# A helical minibinder against a DUF2314 domain

The starting design is a 78-residue minibinder that lays its second and third helices across strands and loops of its target, a DUF2314 domain-containing protein from Aeromonas.

Target sequence: MKPYKLTNAEEKAAAFPNTFKLPDAEARASLGPGIYAKLGFEPCIENCPTERMWVLVLNRLEGQPYLYEGILKNDPEFFPPEMLSCYDVVHFSPEHILDILRP

Starting design: MKGLRKILSKEELEEMIKKAKEGKNAVKALVQIVLAKKDSPEVSEEEKKILIKLLQEIVSPKNDLSVIIKILEKAYKE

Predicted complex (target, then binder):
């Protein structure tokens, strides 16, 4: 059982177009190493809130169910450490990206 | 990995090699050390690129800890 789901940011933006805006699809599909992506981590725990946290992108994946591999850069507030903690490897795709930071 | 010795001191490389040889939780410990260095103000953009490449090697499922130890030991000797 996965300890969390990633928010589908594309679906959220489609549902709430006036209040929820994303980076454009091309920007989300073209990330590379050293870029940061903000993701929504939805705990598989009842009544636990979603946490929006930054992931450092390291690799673009091919032949995988996810496009990107990165490292979580924040300590979760609501996850037990054994479920998700800072520096864990995270896999995700363009539809999960809430925001981009190009340092 | 060229230039790593100029970014990480012998003392830092020794600590990383020790952590890698301990095995348990080694990947997370190495990631923490390298990220702390990458985010420090004295590291240039060129040096950050080298550290990102090191992170890629550390997290790669193709590499076990022995490969990482060899990378670090090579840098230590330079």
């Amino acid at each position: 059982m996965k300890p969390y789901k990633l928010t589908n940011a594309e679906e959220k933006a489609a549902a709430f177009p006036n209040t929820f805006k994303l980076p454009d699809a091309e920007a989300r599909a073209s990330l590379g190493p050293g870029i940061y992506a903000k993701l929504g981590f939805e705990p598989c725990i009842e009544n636990c809130p979603t946490e929006r946290m930054w992931v450092l992108v390291l690799n673009r994946l091919e032949g995988q169910p996810y496009l990107y591999e990165g490292i979580l850069k924040n300590d979760p507030e609501f996850f037990p450490p054994e479920m998700l903690s800072c520096y864990d490897v995270v896999h995700f795709s363009p539809e999960h990206i809430l925001d981009i930071l190009r340092p | 990995m060229k230039g790593l010795r100029k970014i990480l001191s012998k003392e830092e490389l020794e600590e990383m090699i020790k952590k890698a040889k301990e095995g348990k939780n080694a990947v997370k410990a190495l990631v923490q050390i390298v990220l702390a260095k990458k985010d420090s103000p004295e590291v240039s953009e060129e040096e950050k690129k080298i550290l990102i490449k090191l992170l890629q090697e550390i997290v790669s499922p193709k590499n076990d800890l022995s490969v990482i130890i060899k990378i670090l030991e090579k840098a230590y000797k330079e």

On binder helix 2, Lys28, Val31, Gln32 and Leu35 gather around target Tyr87, with Val31 also touching target Ile71 and Leu35 target Lys73. Lys28 makes a hydrogen bond to target Ser85 and a salt bridge to target Asp88. Farther along, Lys38 hydrogen-bonds to target Tyr36, and Asp39 pairs with target Lys73.

On binder helix 3, Leu55, Gln56 and Val59 surround target Leu58. Gln56 also hydrogen-bonds to that residue's backbone, and Val59 reaches target Ile71 and Val89.

All structures and changes in binding described here come from prediction, not measurement.

## The patches around target Tyr87 and Leu58

Changing binder Val31 to Phe gives a worse predicted binder. The ring touches target Ile71 and Tyr87, as valine does, but its neighbors adjust: binder Leu35 gains contact with target Ile71 while Val59 loses it. The extra bulk may disturb the packing between the helices without finding a new partner.

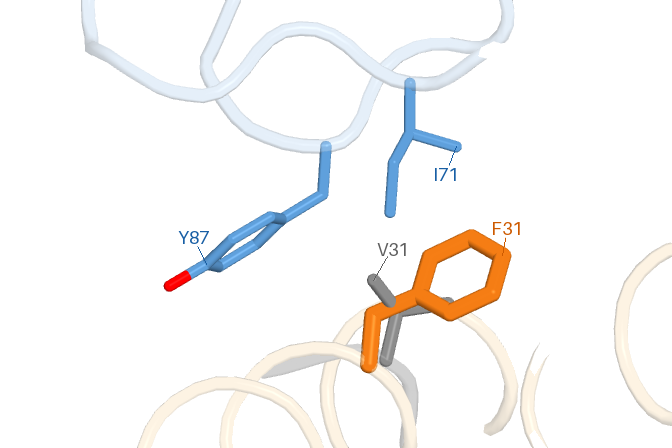
Binder Val31 to Phe, with the old side chain in gray, the new one in orange, and target Ile71 and Tyr87 in blue. Dashes in these pictures mark polar contacts in a single prediction; the text goes by what most predictions agree on, which may be fewer bonds.

For the Lys28 to Ile mutant, the computed verdict is strongly detrimental. No reliable bound arrangement emerges. Lysine can lay its carbon chain against target Tyr87 while its charged tip meets target Ser85 and Asp88. Isoleucine offers only hydrocarbon, so losing those polar links is a likely cause.

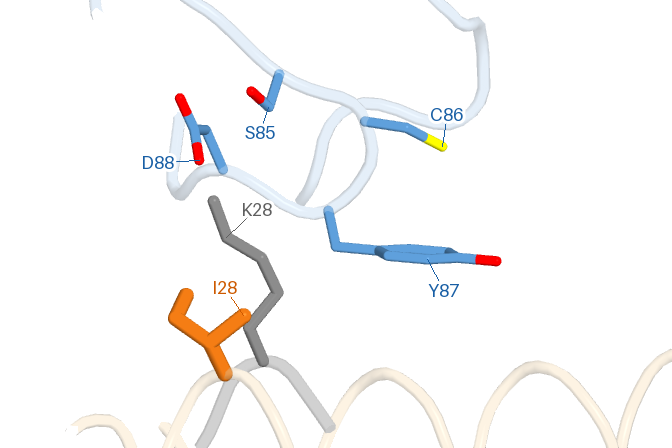
Binder Lys28 to Ile, beside target Ser85, Tyr87 and Asp88.

Against the best design so far, Ile52 to Gln together with Gln56 to Phe is predicted to bind far more weakly. The mutant cannot be placed with confidence. Ile52 originally only grazes target Pro33, Gly34 and Leu58, and a phenylalanine side chain cannot reproduce the hydrogen bond made by Gln56. Either edit, or both, could be responsible.

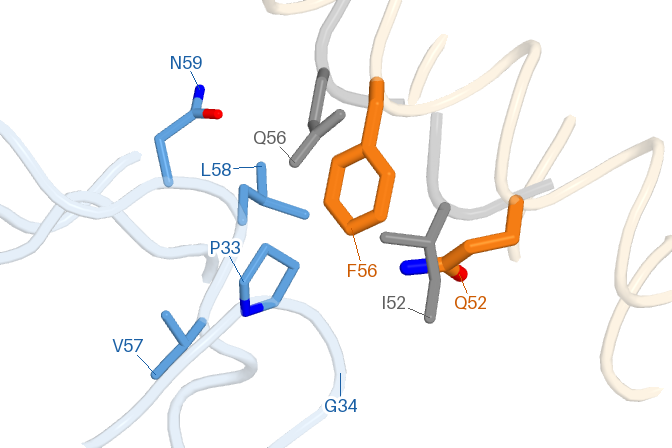
Binder Ile52 to Gln and Gln56 to Phe, near target Pro33, Gly34, Leu58 and Asn59.

Leu55 to Phe yields a much worse binder in the prediction. Leucine rests against target Leu58, a natural pairing of two aliphatic side chains, whereas the mutant has no dependable docked structure. A broad, rigid ring may simply not fit this space.

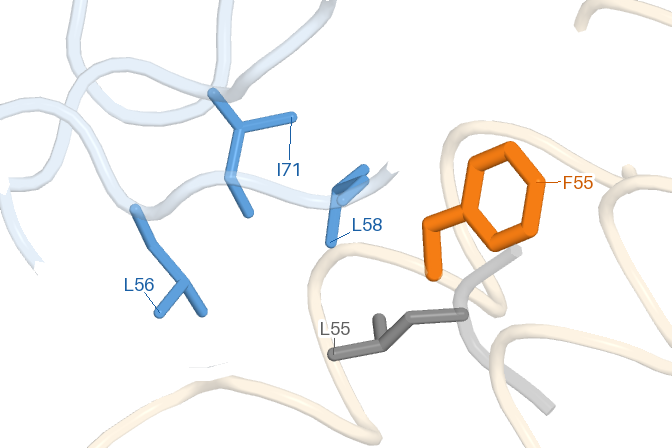
Binder Leu55 to Phe, facing target Leu56, Leu58 and Ile71.

The prediction judges Gln32 to Tyr detrimental. Both side chains lie against target Tyr87, but in the mutant, binder Val31 and Val59 both lose touch with target Ile71. Any benefit from bringing two aromatic rings together seems outweighed by changes in the surrounding fit.

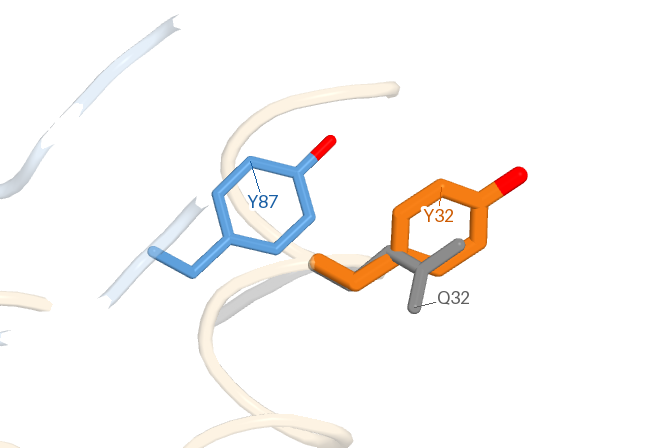
Binder Gln32 to Tyr, next to target Tyr87.

Compared with the best design so far, Ile52 to Ala has far weaker predicted binding. Its position on the target becomes uncertain, which the glancing contacts of Ile52 with target Pro33, Gly34 and Leu58 do not explain. The larger side chain might support the binder's own structure or shelter the edge of the interface.

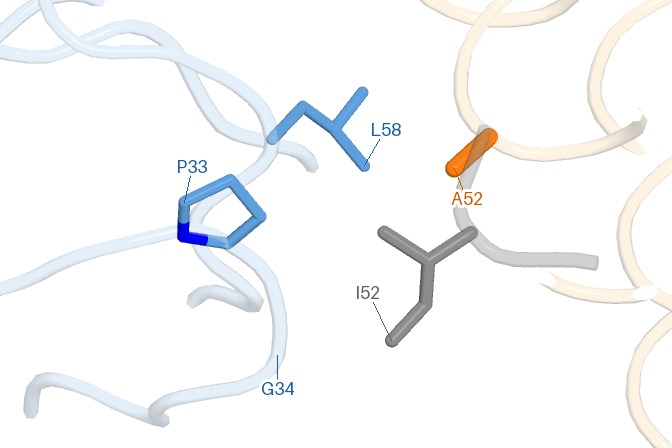
Binder Ile52 to Ala, near target Pro33, Gly34 and Leu58.

Combining Ile52 to Val with Gln56 to Arg makes a much worse predicted binder. Both new side chains touch target Pro33, and arginine preserves the packing and backbone hydrogen bond at target Leu58. Binder Val59, however, loses target Ile71 and Val89. The pair may gain contact at one spot by loosening the next helical turn, though their effects cannot be separated.

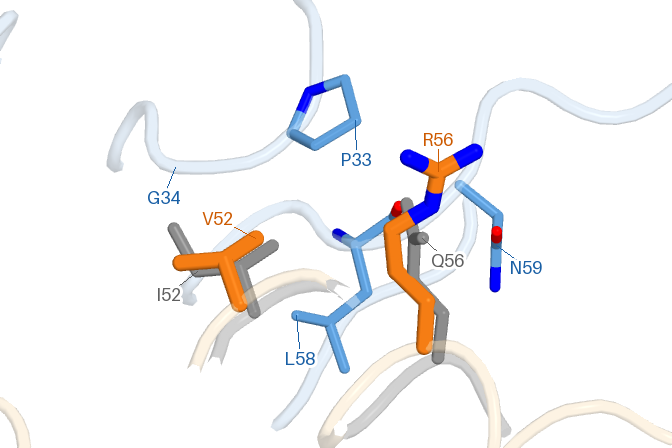
Binder Ile52 to Val and Gln56 to Arg, with target Pro33, Gly34, Leu58 and Asn59.

Lys28 to Val is computed to be severely detrimental. No convincing complex is found. Valine is short and uncharged, so it can supply neither the hydrogen bond to target Ser85 nor the salt bridge to target Asp88, the same shortcoming proposed for isoleucine.

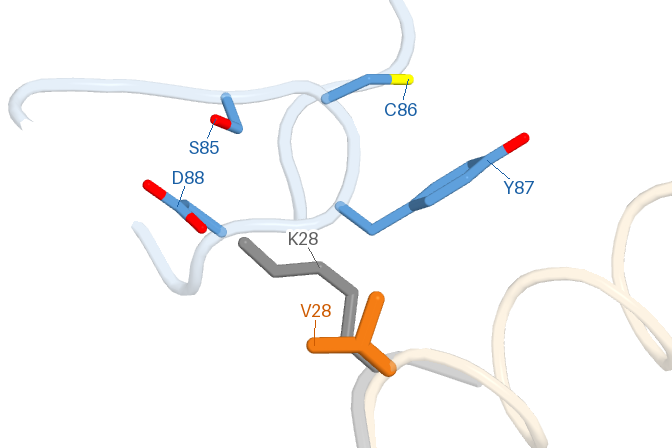
Binder Lys28 to Val, beside target Ser85, Tyr87 and Asp88.

## Target Ile71 and the contacts on either side

Set against the best design so far, Leu35 to Ile is about equivalent in predicted binding. The side chain keeps target Tyr87 and trades target Lys73 for Ile71, while binder Val31 and Val59 give up their own contacts with target Ile71. Packing appears to be redistributed with little net effect, and the edit is not kept.

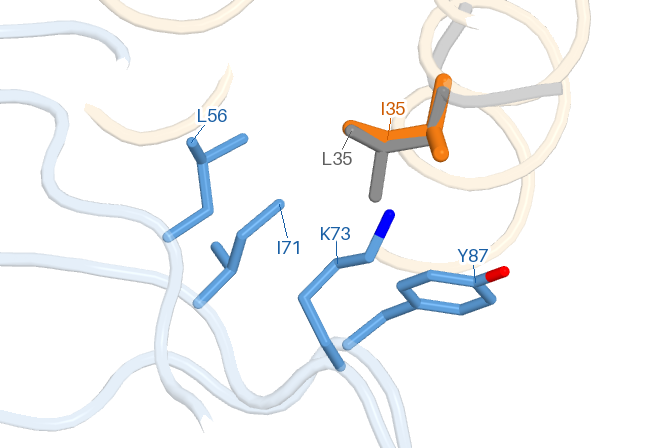
Binder Leu35 to Ile, among target Leu56, Ile71, Lys73 and Tyr87.

Gln56 to Leu is expected to make a much worse binder. The mutant has no trustworthy placement. Leucine is close to glutamine in size and might seem a good partner for target Leu58, but it lacks the amide that bonds to the backbone there. This single edit suggests that the polar end of Gln56 matters even beside a hydrophobic residue.

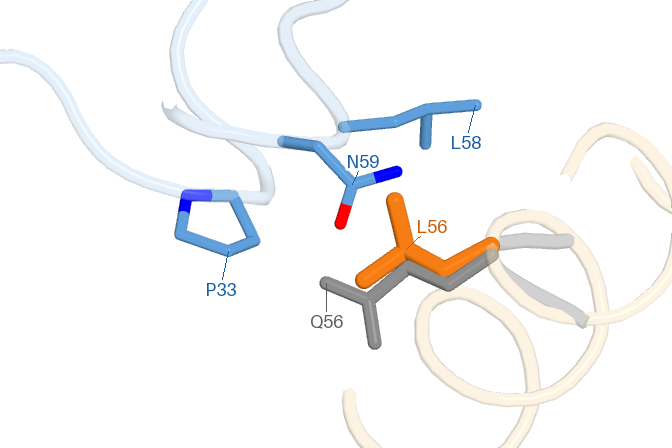
Binder Gln56 to Leu, laid onto the earlier design's pose, with target Pro33, Leu58 and Asn59.

For Lys28 to Leu, the predicted verdict is strongly detrimental. The bound structure is again unresolved. Leucine suits a helix better than the beta-branched isoleucine and valine, so poor helix formation is an unlikely common explanation. What all three lack is the amino group that engages target Ser85 and Asp88.

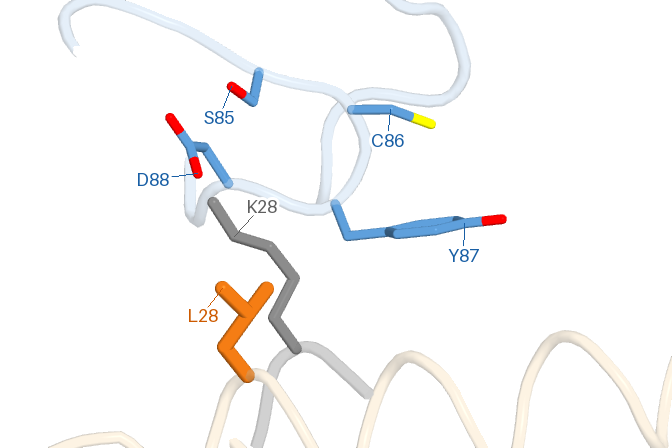
Binder Lys28 to Leu, beside target Ser85, Tyr87 and Asp88.

Relative to the best design so far, Val59 to Ile is predicted to bind more strongly. Isoleucine retains target Leu58 and Val89 and reaches target Glu69 in place of Ile71. Binder Leu35 picks up target Ile71 as Val31 releases it. One extra carbon plausibly fills the space over these strands better, and the edit is carried forward.

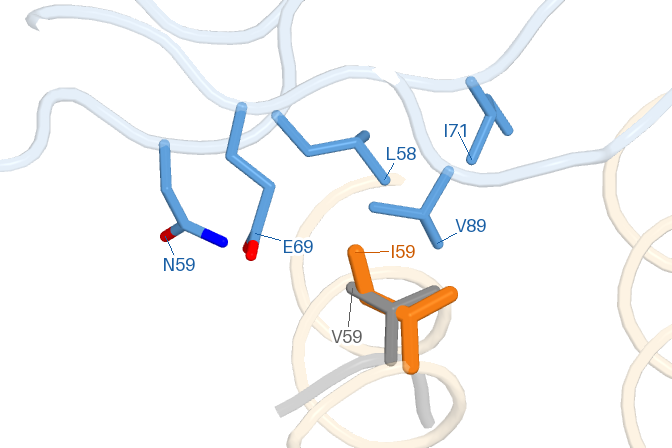
Binder Val59 to Ile, with target Leu58, Glu69, Ile71 and Val89.

Leu35 to Gln with Gln56 to Ile produces a much worse predicted binder. No binding mode can be assigned reliably. The first edit puts a polar amide where leucine meets target Ile71 and Tyr87, and the second removes the amide that bonds to target Leu58. Both are plausible liabilities, but their shares are unknown.

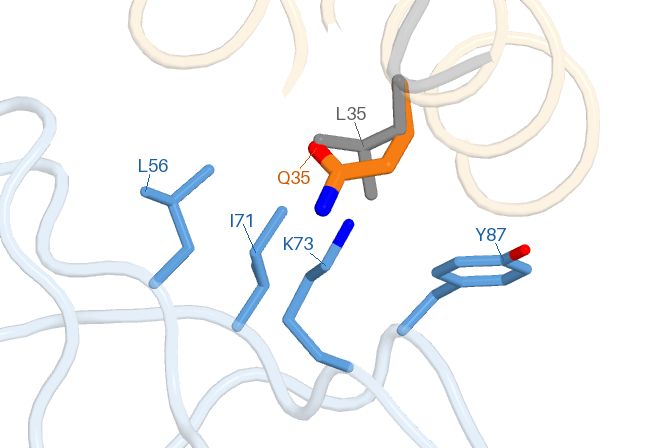
Binder Leu35 to Gln, laid onto the earlier design's pose, with target Leu56, Ile71, Lys73 and Tyr87.

## The contact faces of helices 2 and 3

The mutant pairing Val31 to Ile with Gln32 to Arg is computed to be beneficial. Both positions touch target Tyr87 before and after, and binder Lys28 regains the contact with that ring seen in the starting design. The larger side chains may enclose the tyrosine more snugly, although neither edit can be credited alone. Both join Ile59 in the best design so far.

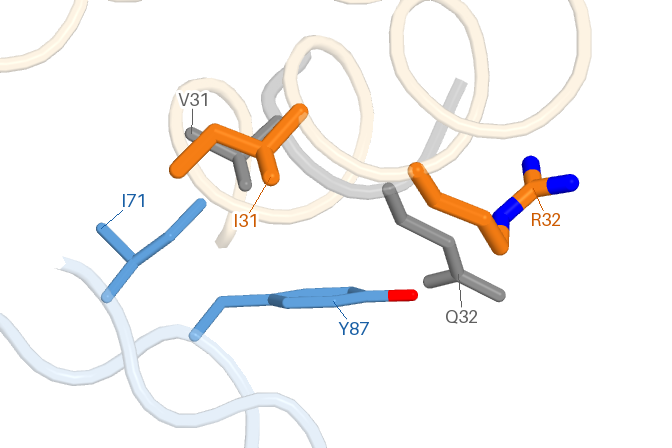
Binder Val31 to Ile and Gln32 to Arg, with target Ile71 and Tyr87.

Against this design, Leu55 to His shows far weaker predicted binding. The prediction does not settle on a complex. Histidine puts a polar ring where leucine meets target Leu58. Since the nonpolar ring of phenylalanine also fares badly, the position seems to need an aliphatic shape as well as hydrophobicity.

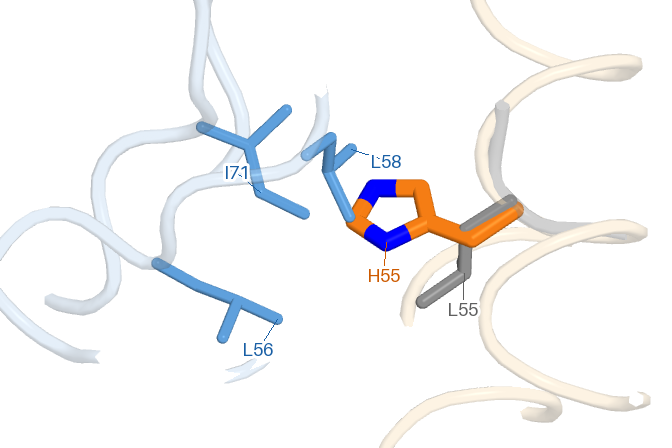
Binder Leu55 to His, laid onto the earlier design's pose, facing target Leu56, Leu58 and Ile71.

Returning Ile59 to Val gives a worse predicted binder. Valine still touches target Leu58 and Val89 but no longer reaches target Glu69. The reversal indicates that the extra carbon remains useful after the edits on helix 2, so Ile59 stays.

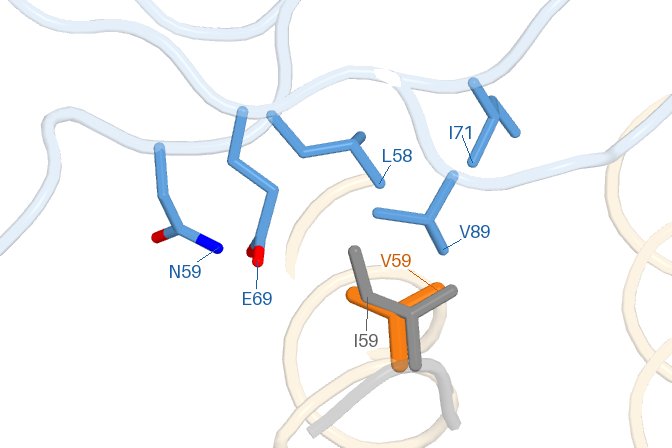
Binder Ile59 to Val, with target Leu58, Glu69, Ile71 and Val89.

For Asp39 to Gln combined with Gln56 to Ser, the modelled verdict is detrimental. Neutral Gln39 only brushes target Lys73, where aspartate forms a salt bridge. Ser56 hydrogen-bonds to target Asn59 and gives up both interactions with target Leu58. The new bond apparently does not repay these losses, though the cost cannot be divided between the edits.

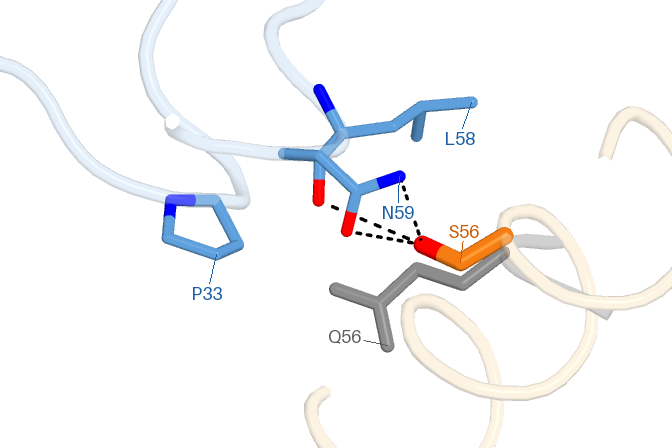
Binder Gln56 to Ser, near target Pro33, Leu58 and Asn59.

Compared with the best design so far, Arg32 to Asp plus Gln56 to His is predicted to bind far more weakly. Asp32 stays against target Tyr87 and adds a hydrogen bond to it. His56 leaves target Leu58 to touch target Asn59 and bond to target Glu69. Meanwhile, binder Lys28 loses its links to target Ser85 and Asp88, and Asp39 its salt bridge to target Lys73. Together, the edits seem to gain new hydrogen bonds at the expense of more valuable interactions.

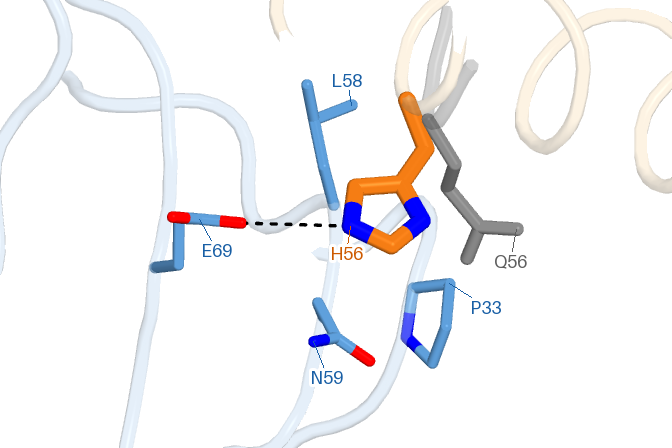
Binder Gln56 to His, near target Pro33, Leu58, Asn59 and Glu69.

## The interface as a whole

The best design overall carries Val31 to Ile, Gln32 to Arg and Val59 to Ile. It is predicted to bind far better than the starting design, and its interface is modelled with confidence.

Final design: MKGLRKILSKEELEEMIKKAKEGKNAVKALIRIVLAKKDSPEVSEEEKKILIKLLQEIISPKNDLSVIIKILEKAYKE

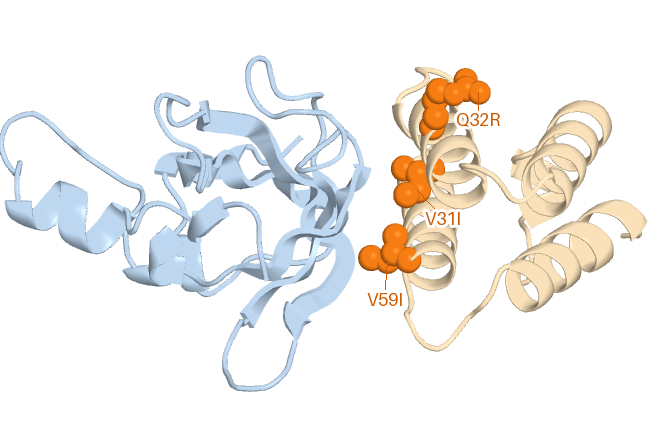
The whole final complex, with the target in pale blue, the binder in pale orange, and side chains that differ from the start as orange spheres.

On helix 2, the predictions favor close packing around target Tyr87, flanked by polar links. Binder Lys28 supplies both length and positive charge for target Ser85 and Asp88. Ile31 and Arg32, favored as a pair, cover the tyrosine along with Leu35, where isoleucine does about as well. Lys38 and Asp39 complement target Tyr36 and Lys73, though neither is tested alone.

On helix 3, the predictions favor aliphatic Leu55 against target Leu58, the amide of Gln56 at that residue's backbone, and Ile59 spanning target Leu58, Glu69 and Val89. They also favor keeping Ile52, despite its light contact.

They disfavor hydrophobic replacements for Lys28 or Gln56, aromatic rings at binder positions 31, 32 and 55, and trimming Ile52 to alanine. The predicted gains come from modestly enlarging side chains already at the interface while leaving its hydrogen bonds and salt bridges intact.